Student: What surface does this minibinder cover on its target, the Mut7-C RNAse domain-containing protein from Nitrospirota?

The target sequence is: MQNSTEPRFIVDTNVGHLVRKLRMLGYDTLFVNPIDDADLLHRADQEGRIVISGDRRFFERRWIRSGRVRGLWIDTYRDPTTQLRRIVRTFGLKSGASFIRCLECNTLLLLKSKDAARGRVPPYVYETVAEYAYCPRCDQFFWEGDHVKRMRALIEKLSEDADPAG

The 84-residue starting design is: GEAQRAVRQVRGVVARLPGLPPDKRAEIERAIDDLERTGTDEAHLDLEVLVLGMPSGTPEQAALKRQAQELLAARQRAVERARQ

The two are predicted to dock like this:
Amino acid sequence: MQNSTEPRFIVDTNVGHLVRKLRMLGYDTLFVNPIDDADLLHRADQEGRIVISGDRRFFERRWIRSGRVRGLWIDTYRDPTTQLRRIVRTFGLKSGASFIRCLECNTLLLLKSKDAARGRVPPYVYETVAEYAYCPRCDQFFWEGDHVKRMRALIEKLSEDADPAG
Amino acid sequence: GEAQRAVRQVRGVVARLPGLPPDKRAEIERAIDDLERTGTDEAHLDLEVLVLGMPSGTPEQAALKRQAQELLAARQRAVERARQ
């Protein structure tokens, strides 16, 4: 049941600030810091990942120009919202549910009941939050705070704007 | 020179590598040819990527892959010295 058309990413160090946003949208986003160009291209080729990088020279490589590895250059002089919009529009990304992927390690999160989080989160969080996500790799619970809610709303707006004249 | 000898040694290592599919061997040989002919950083990177993809599941394969990687690193150091 693998969907081979769903985009998967590998993000270069120079645009590492995009990693958490792509993971928040629910996309498999690999980030290795540090990584050299050879390792990045090798991982992208082996795993079928789209390279996101701010280095224009990277996209002159035969691996990219031939179409063997897909890539997108990001103008890092633009504001971060414009950078993300470019990715969303280029690959037709959709706003998914929050917390599909661990923002820290890229592992698929497990939805957990409130009872499962008892004693595992700060008491003030437990008193007010009903739904939790759990990363089995980090062994940590995550929940939607105000910052995440604002970022989700922004990402949803970017996805709507990517559907012109519909 | 020193850089060219390293490339010839990489070719020798690749020639000895067991379990390399013919299409992958041809691809690596073309990359070696390109590096020998041009000496460019682009050709060097192309070969580095391909060497990373060489099989390493047996001790012999792993040793040959490591040797190829070390030879490419040595080539790059020689190129950098020549630029100074």

Tutor: It covers a mostly helical patch with a hydrophobic centre, aspartates on one side and arginines on the other. Every structure and binding outcome here is a prediction from a modelled interface, not a measurement.

On the binder's third helix, Leu45, Val49, Leu50 and Leu52 together cover the target's Ala38, Leu41, His42 and Trp63. The binder's acids form salt bridges nearby: Glu42 with target Arg61, Asp34 and Asp46 with target Arg62, and Glu27 with target Arg68.

Student: How does the K24E variant stack up against the starting design on binding?

Tutor: Far behind it, as predicted. Lys24, on the binder's second helix, sits near the target's Arg68, another positive charge. Glutamate might seem a better neighbour, yet the variant has no reliable bound position. The starting contacts don't explain the loss.

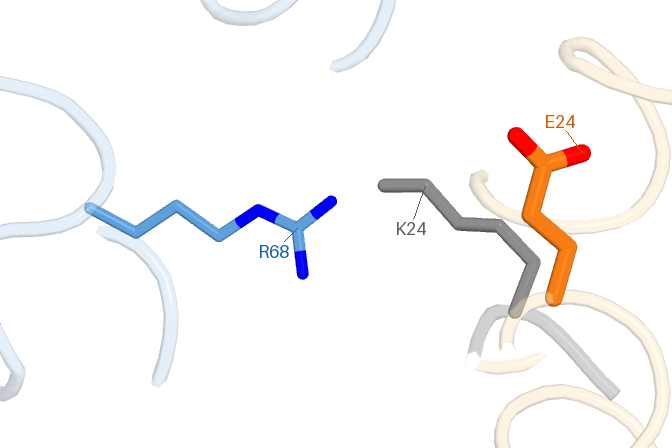
K24E near target Arg68, with the old side chain gray, the new one orange and target residues blue. The close-ups each come from a single predicted structure, whose polar contacts are dashed; the text goes by what most predictions agree on, which may be fewer bonds.

Student: How would K24W with E42D change the interaction with the target?

Tutor: It is predicted to weaken it greatly, leaving the binder's placement uncertain. Binder Glu42 pairs with target Arg61 and hydrogen-bonds to the backbone of target Arg62. Aspartate keeps the charge with less reach, while tryptophan adds bulk on the second helix. Either edit could be responsible.

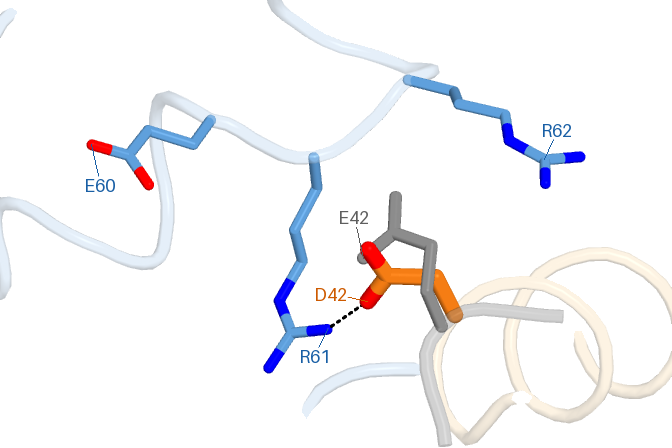
E42D with target Glu60, Arg61 and Arg62.

Student: What is your best estimate of whether L52A strengthens, weakens or preserves binding?

Tutor: Weakens, by this estimate. Binder Leu52 rests against the target's Ala38, Asp39 and His42. Alanine probably covers too little of that surface in this design, though no dependable complex emerges to show it.

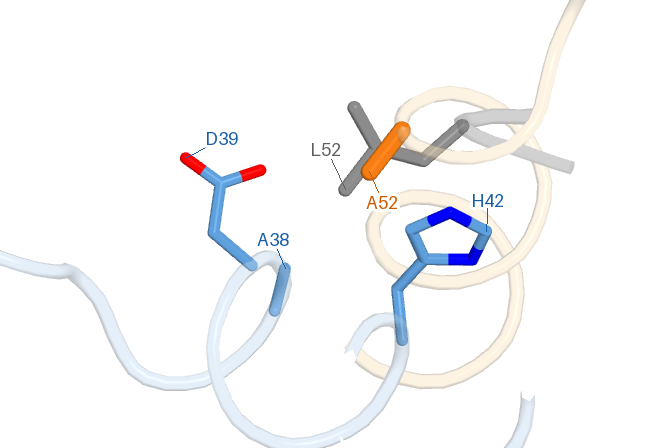
L52A with target Ala38, Asp39 and His42.

Student: Tighter or looser binding after E48L and L52M?

Tutor: Much looser, in the prediction. Binder Glu48 and Leu52 both touch target Ala38. One edit removes a charge, and the other swaps a branched side chain for a longer, flexible one. Their new contacts are unclear, and the starting design stays.

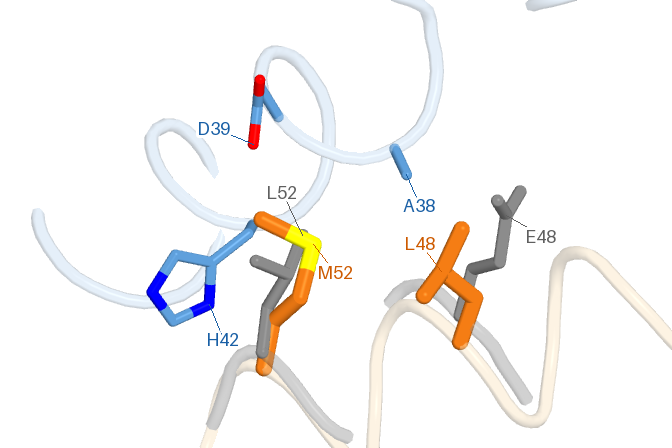
L52M and E48L with target Ala38, Asp39 and His42.

Student: What do V49I and Q67E do to binding?

Tutor: They strengthen predicted binding, and both carry forward. Binder Ile49 meets the same target residues as valine: Ala38, Leu41, His42 and Trp63. Its extra carbon may fill that hydrophobic site better. Binder Glu42 also gains contact with target Arg62. Position 67, on the binder's fourth helix, has no lasting contact before or after, but neither edit can take sole credit.

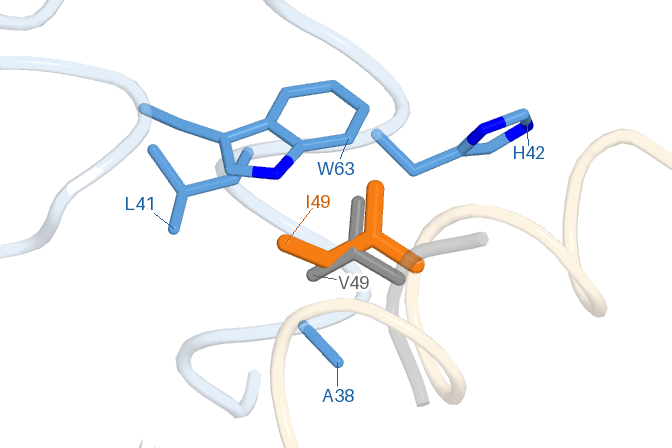
V49I with target Ala38, Leu41, His42 and Trp63.

Student: Does K24W with L45H help or hurt?

Tutor: Hurts badly, by the prediction. In the best design so far, Lys24 makes no consistent contact, while Leu45 lies against the target's Asp37, Ala38 and Arg61. A more polar histidine ring might disturb that fit, but the binder can't be placed with confidence, and tryptophan may contribute.

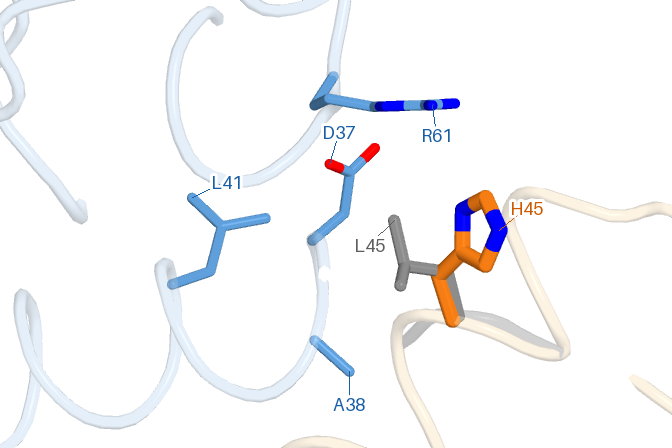
L45H, laid onto the earlier design's pose, with target Asp37, Ala38, Leu41 and Arg61.

Student: How does K24W alone stack up against the best design so far?

Tutor: Behind it on predicted binding. Neither lysine nor tryptophan keeps in touch with the target, but binder Glu48 now sits near target Asp36, a possible repulsion. The loss is smaller than with L45H included, suggesting that histidine adds a cost in this design.

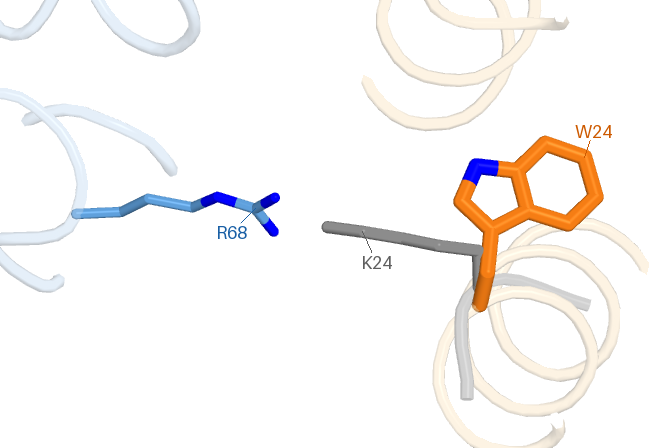
K24W with target Arg68.

Student: How would E27M and D34S change the interaction?

Tutor: They would be expected to weaken it sharply. These second-helix acids hold target arginines, Glu27 reaching Arg68 and Asp34 reaching Arg62. Neither methionine nor serine can form a salt bridge, and losing both links plausibly explains why no clear binding arrangement remains.

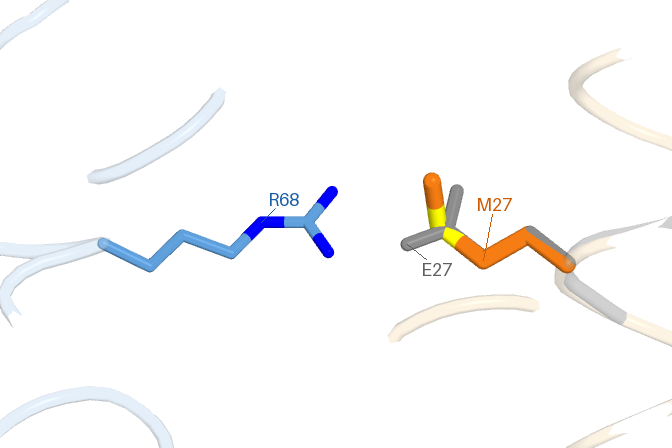
E27M, laid onto the earlier design's pose, with target Arg68.

Student: Would you estimate that D34T with L50E strengthens, weakens or preserves binding?

Tutor: Weakens it greatly, by this estimate. Threonine gives up the charge that pairs binder Asp34 with target Arg62, and glutamate puts a charge where binder Leu50 meets target Trp63. Both look costly, but there is no trustworthy structure to confirm either reason.

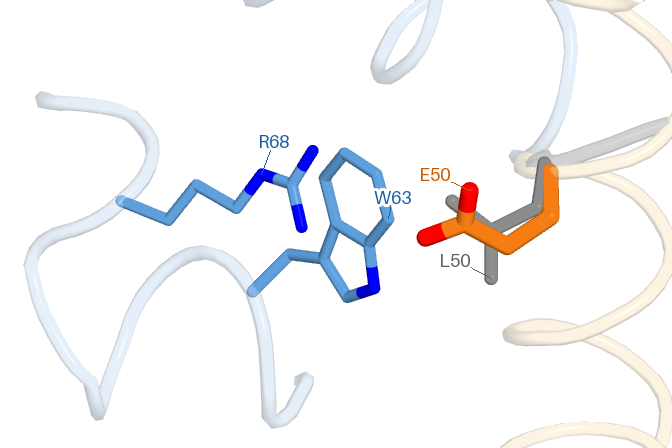
L50E, laid onto the earlier design's pose, with target Trp63 and Arg68.

Student: Tighter or looser after L45H and L52A together?

Tutor: Tighter, as modelled, so both join V49I and Q67E in the best design so far. Binder His45 keeps leucine's contact with target Arg61 but leaves Asp37 and Ala38. Binder Ala52 keeps target Ala38 and Asp39 but leaves His42. The binder also loses Glu42's backbone hydrogen bond to target Arg62 and Glu48's contact with target Ala38.

Those losses don't explain the gain. Each edit appears earlier in a poorer variant, so their effects seem to depend on their neighbours. Perhaps together they let the helix settle differently around binder Ile49.

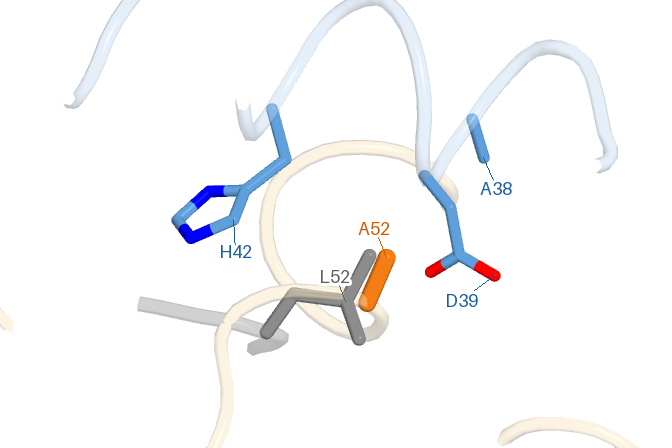
L52A with target Ala38, Asp39 and His42.

Student: What do A43E and I49F do to binding?

Tutor: They weaken predicted binding severely, with no convincing placement. Binder Ala43 only grazes target Arg62, whereas Ile49 sits among the target's Ala38, Leu41, His42 and Trp63. Phenylalanine may be too bulky there, or the new glutamate may crowd the binder's other acids.

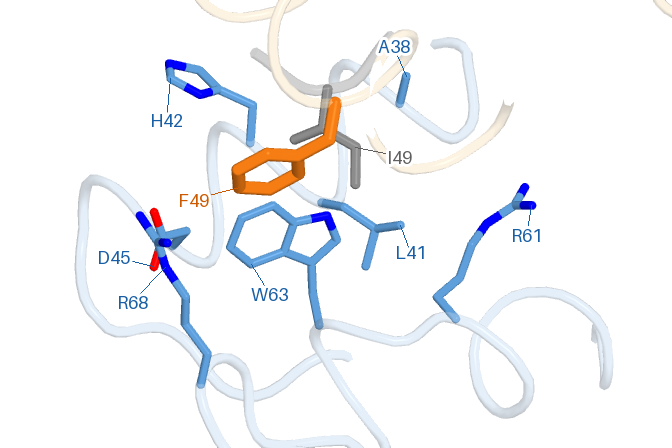
I49F with target residues including Ala38, Leu41, His42 and Trp63.

Student: Do D46E and A52V help or hurt?

Tutor: They hurt a great deal, in the prediction. Binder Glu46 keeps aspartate's salt bridge to target Arg62, and Val52 adds target His42 to alanine's contacts with Ala38 and Asp39. Nothing there accounts for the drop, although either larger side chain might strain the fit.

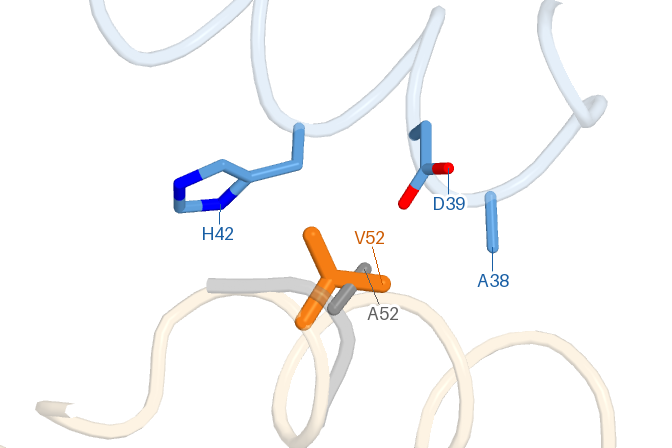
A52V with target Ala38, Asp39 and His42.

Student: How does K24W stack up now that the best design so far has His45 and Ala52?

Tutor: Far behind it on computed binding. Binder Trp24 reaches target His42, where lysine has no stable partner. The reason for the loss is unclear, but an added contact evidently need not improve a design.

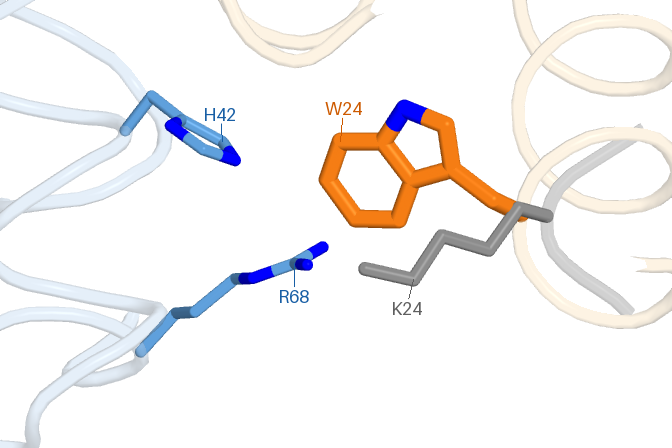
K24W with target His42 and Arg68.

Student: How would H45E and I49R change the interaction?

Tutor: They are predicted to weaken it heavily, and the bound arrangement becomes doubtful. Glutamate replaces the binder's ring against target Arg61. Arginine brings a long, charged side chain to isoleucine's site by target Leu41 and Trp63. Burying that charge is probably costly, though the two effects can't be separated.

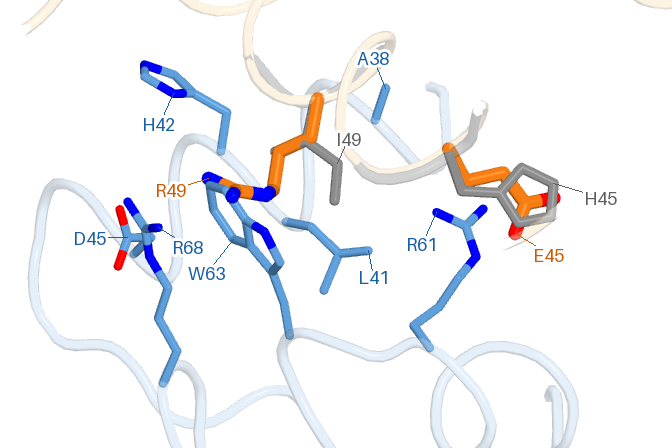
I49R and H45E, laid onto the earlier design's pose, with target residues including Leu41, His42, Arg61 and Trp63.

Student: What is your best estimate for E42D alone: does it strengthen, weaken or preserve binding?

Tutor: Strengthens, by this estimate, and the edit is kept. At this stage binder Glu42 simply leans on target Arg62. Aspartate retains that contact and adds a salt bridge to target Arg65, while binder Asp46 gains contact with target Trp63. The shorter acid seems to place its charge better here. Its earlier appearance involves both K24W and a different third helix, so that result needn't transfer.

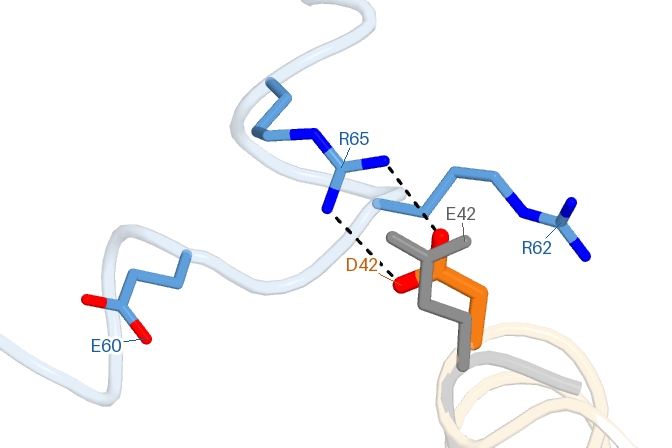
E42D with target Glu60, Arg62 and Arg65.

Student: Tighter or looser after A52R?

Tutor: Looser, as predicted. Binder Arg52 keeps alanine's contacts with target Ala38 and Asp39 and adds salt bridges to target Asp36 and Asp39. The charges match, but perhaps exposed pairs don't repay the cost of accommodating a long, flexible side chain.

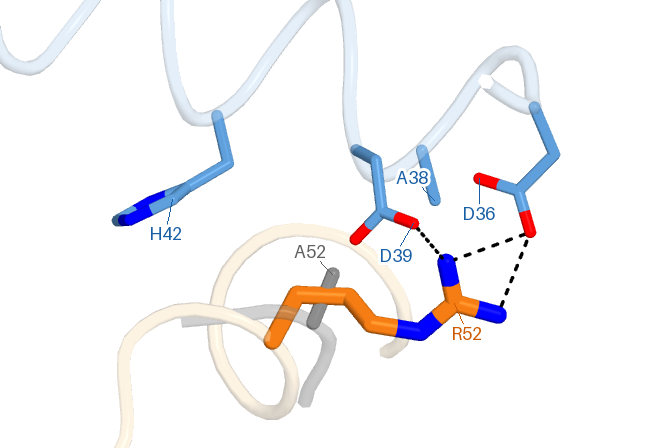
A52R with target Asp36, Ala38, Asp39 and His42.

Student: What does D34E do to binding?

Tutor: Nothing notable; predicted binding holds steady. Either acid forms the salt bridge to target Arg62, suggesting that this position tolerates extra length. The binder keeps Asp34.

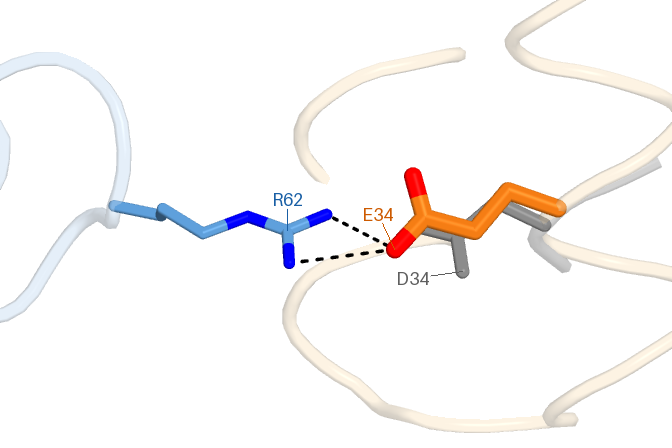
D34E with target Arg62.

Student: Which design comes out best overall?

Tutor: The one carrying E42D, L45H, V49I, L52A and Q67E. It is predicted to bind far better than the start, and its interface is modelled with confidence.

Its sequence is: GEAQRAVRQVRGVVARLPGLPPDKRAEIERAIDDLERTGTDDAHHDLEILVAGMPSGTPEQAALKREAQELLAARQRAVERARQ

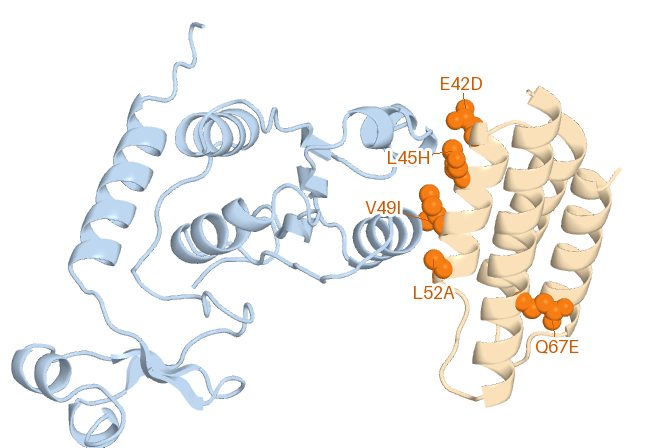
The whole final complex, with the target pale blue, the binder pale orange and side chains that differ from the start as orange spheres.

Student: So what does this target want from a binder?

Tutor: The predictions favor a compact hydrophobic centre bordered by acids. Binder Ile49 fits against the target's Leu41, His42 and Trp63, with binder Leu50 also on that tryptophan. The acids meet the target's arginines: Glu27 pairs with Arg68, Asp34 and Asp46 with Arg62, and Asp42 with Arg65. Either acid serves at binder position 34, while aspartate is favored at 42 in this setting. Binder His45 against target Arg61 and a small Ala52 against target Ala38 and Asp39 are favored as a pair.

The predictions disfavor variants that strip the second helix's interface acids, put charge or a large ring in the hydrophobic centre, or enlarge binder Ala52, though much of that evidence comes from paired edits. They also favor keeping binder Lys24 over glutamate or tryptophan, for reasons its contacts don't reveal.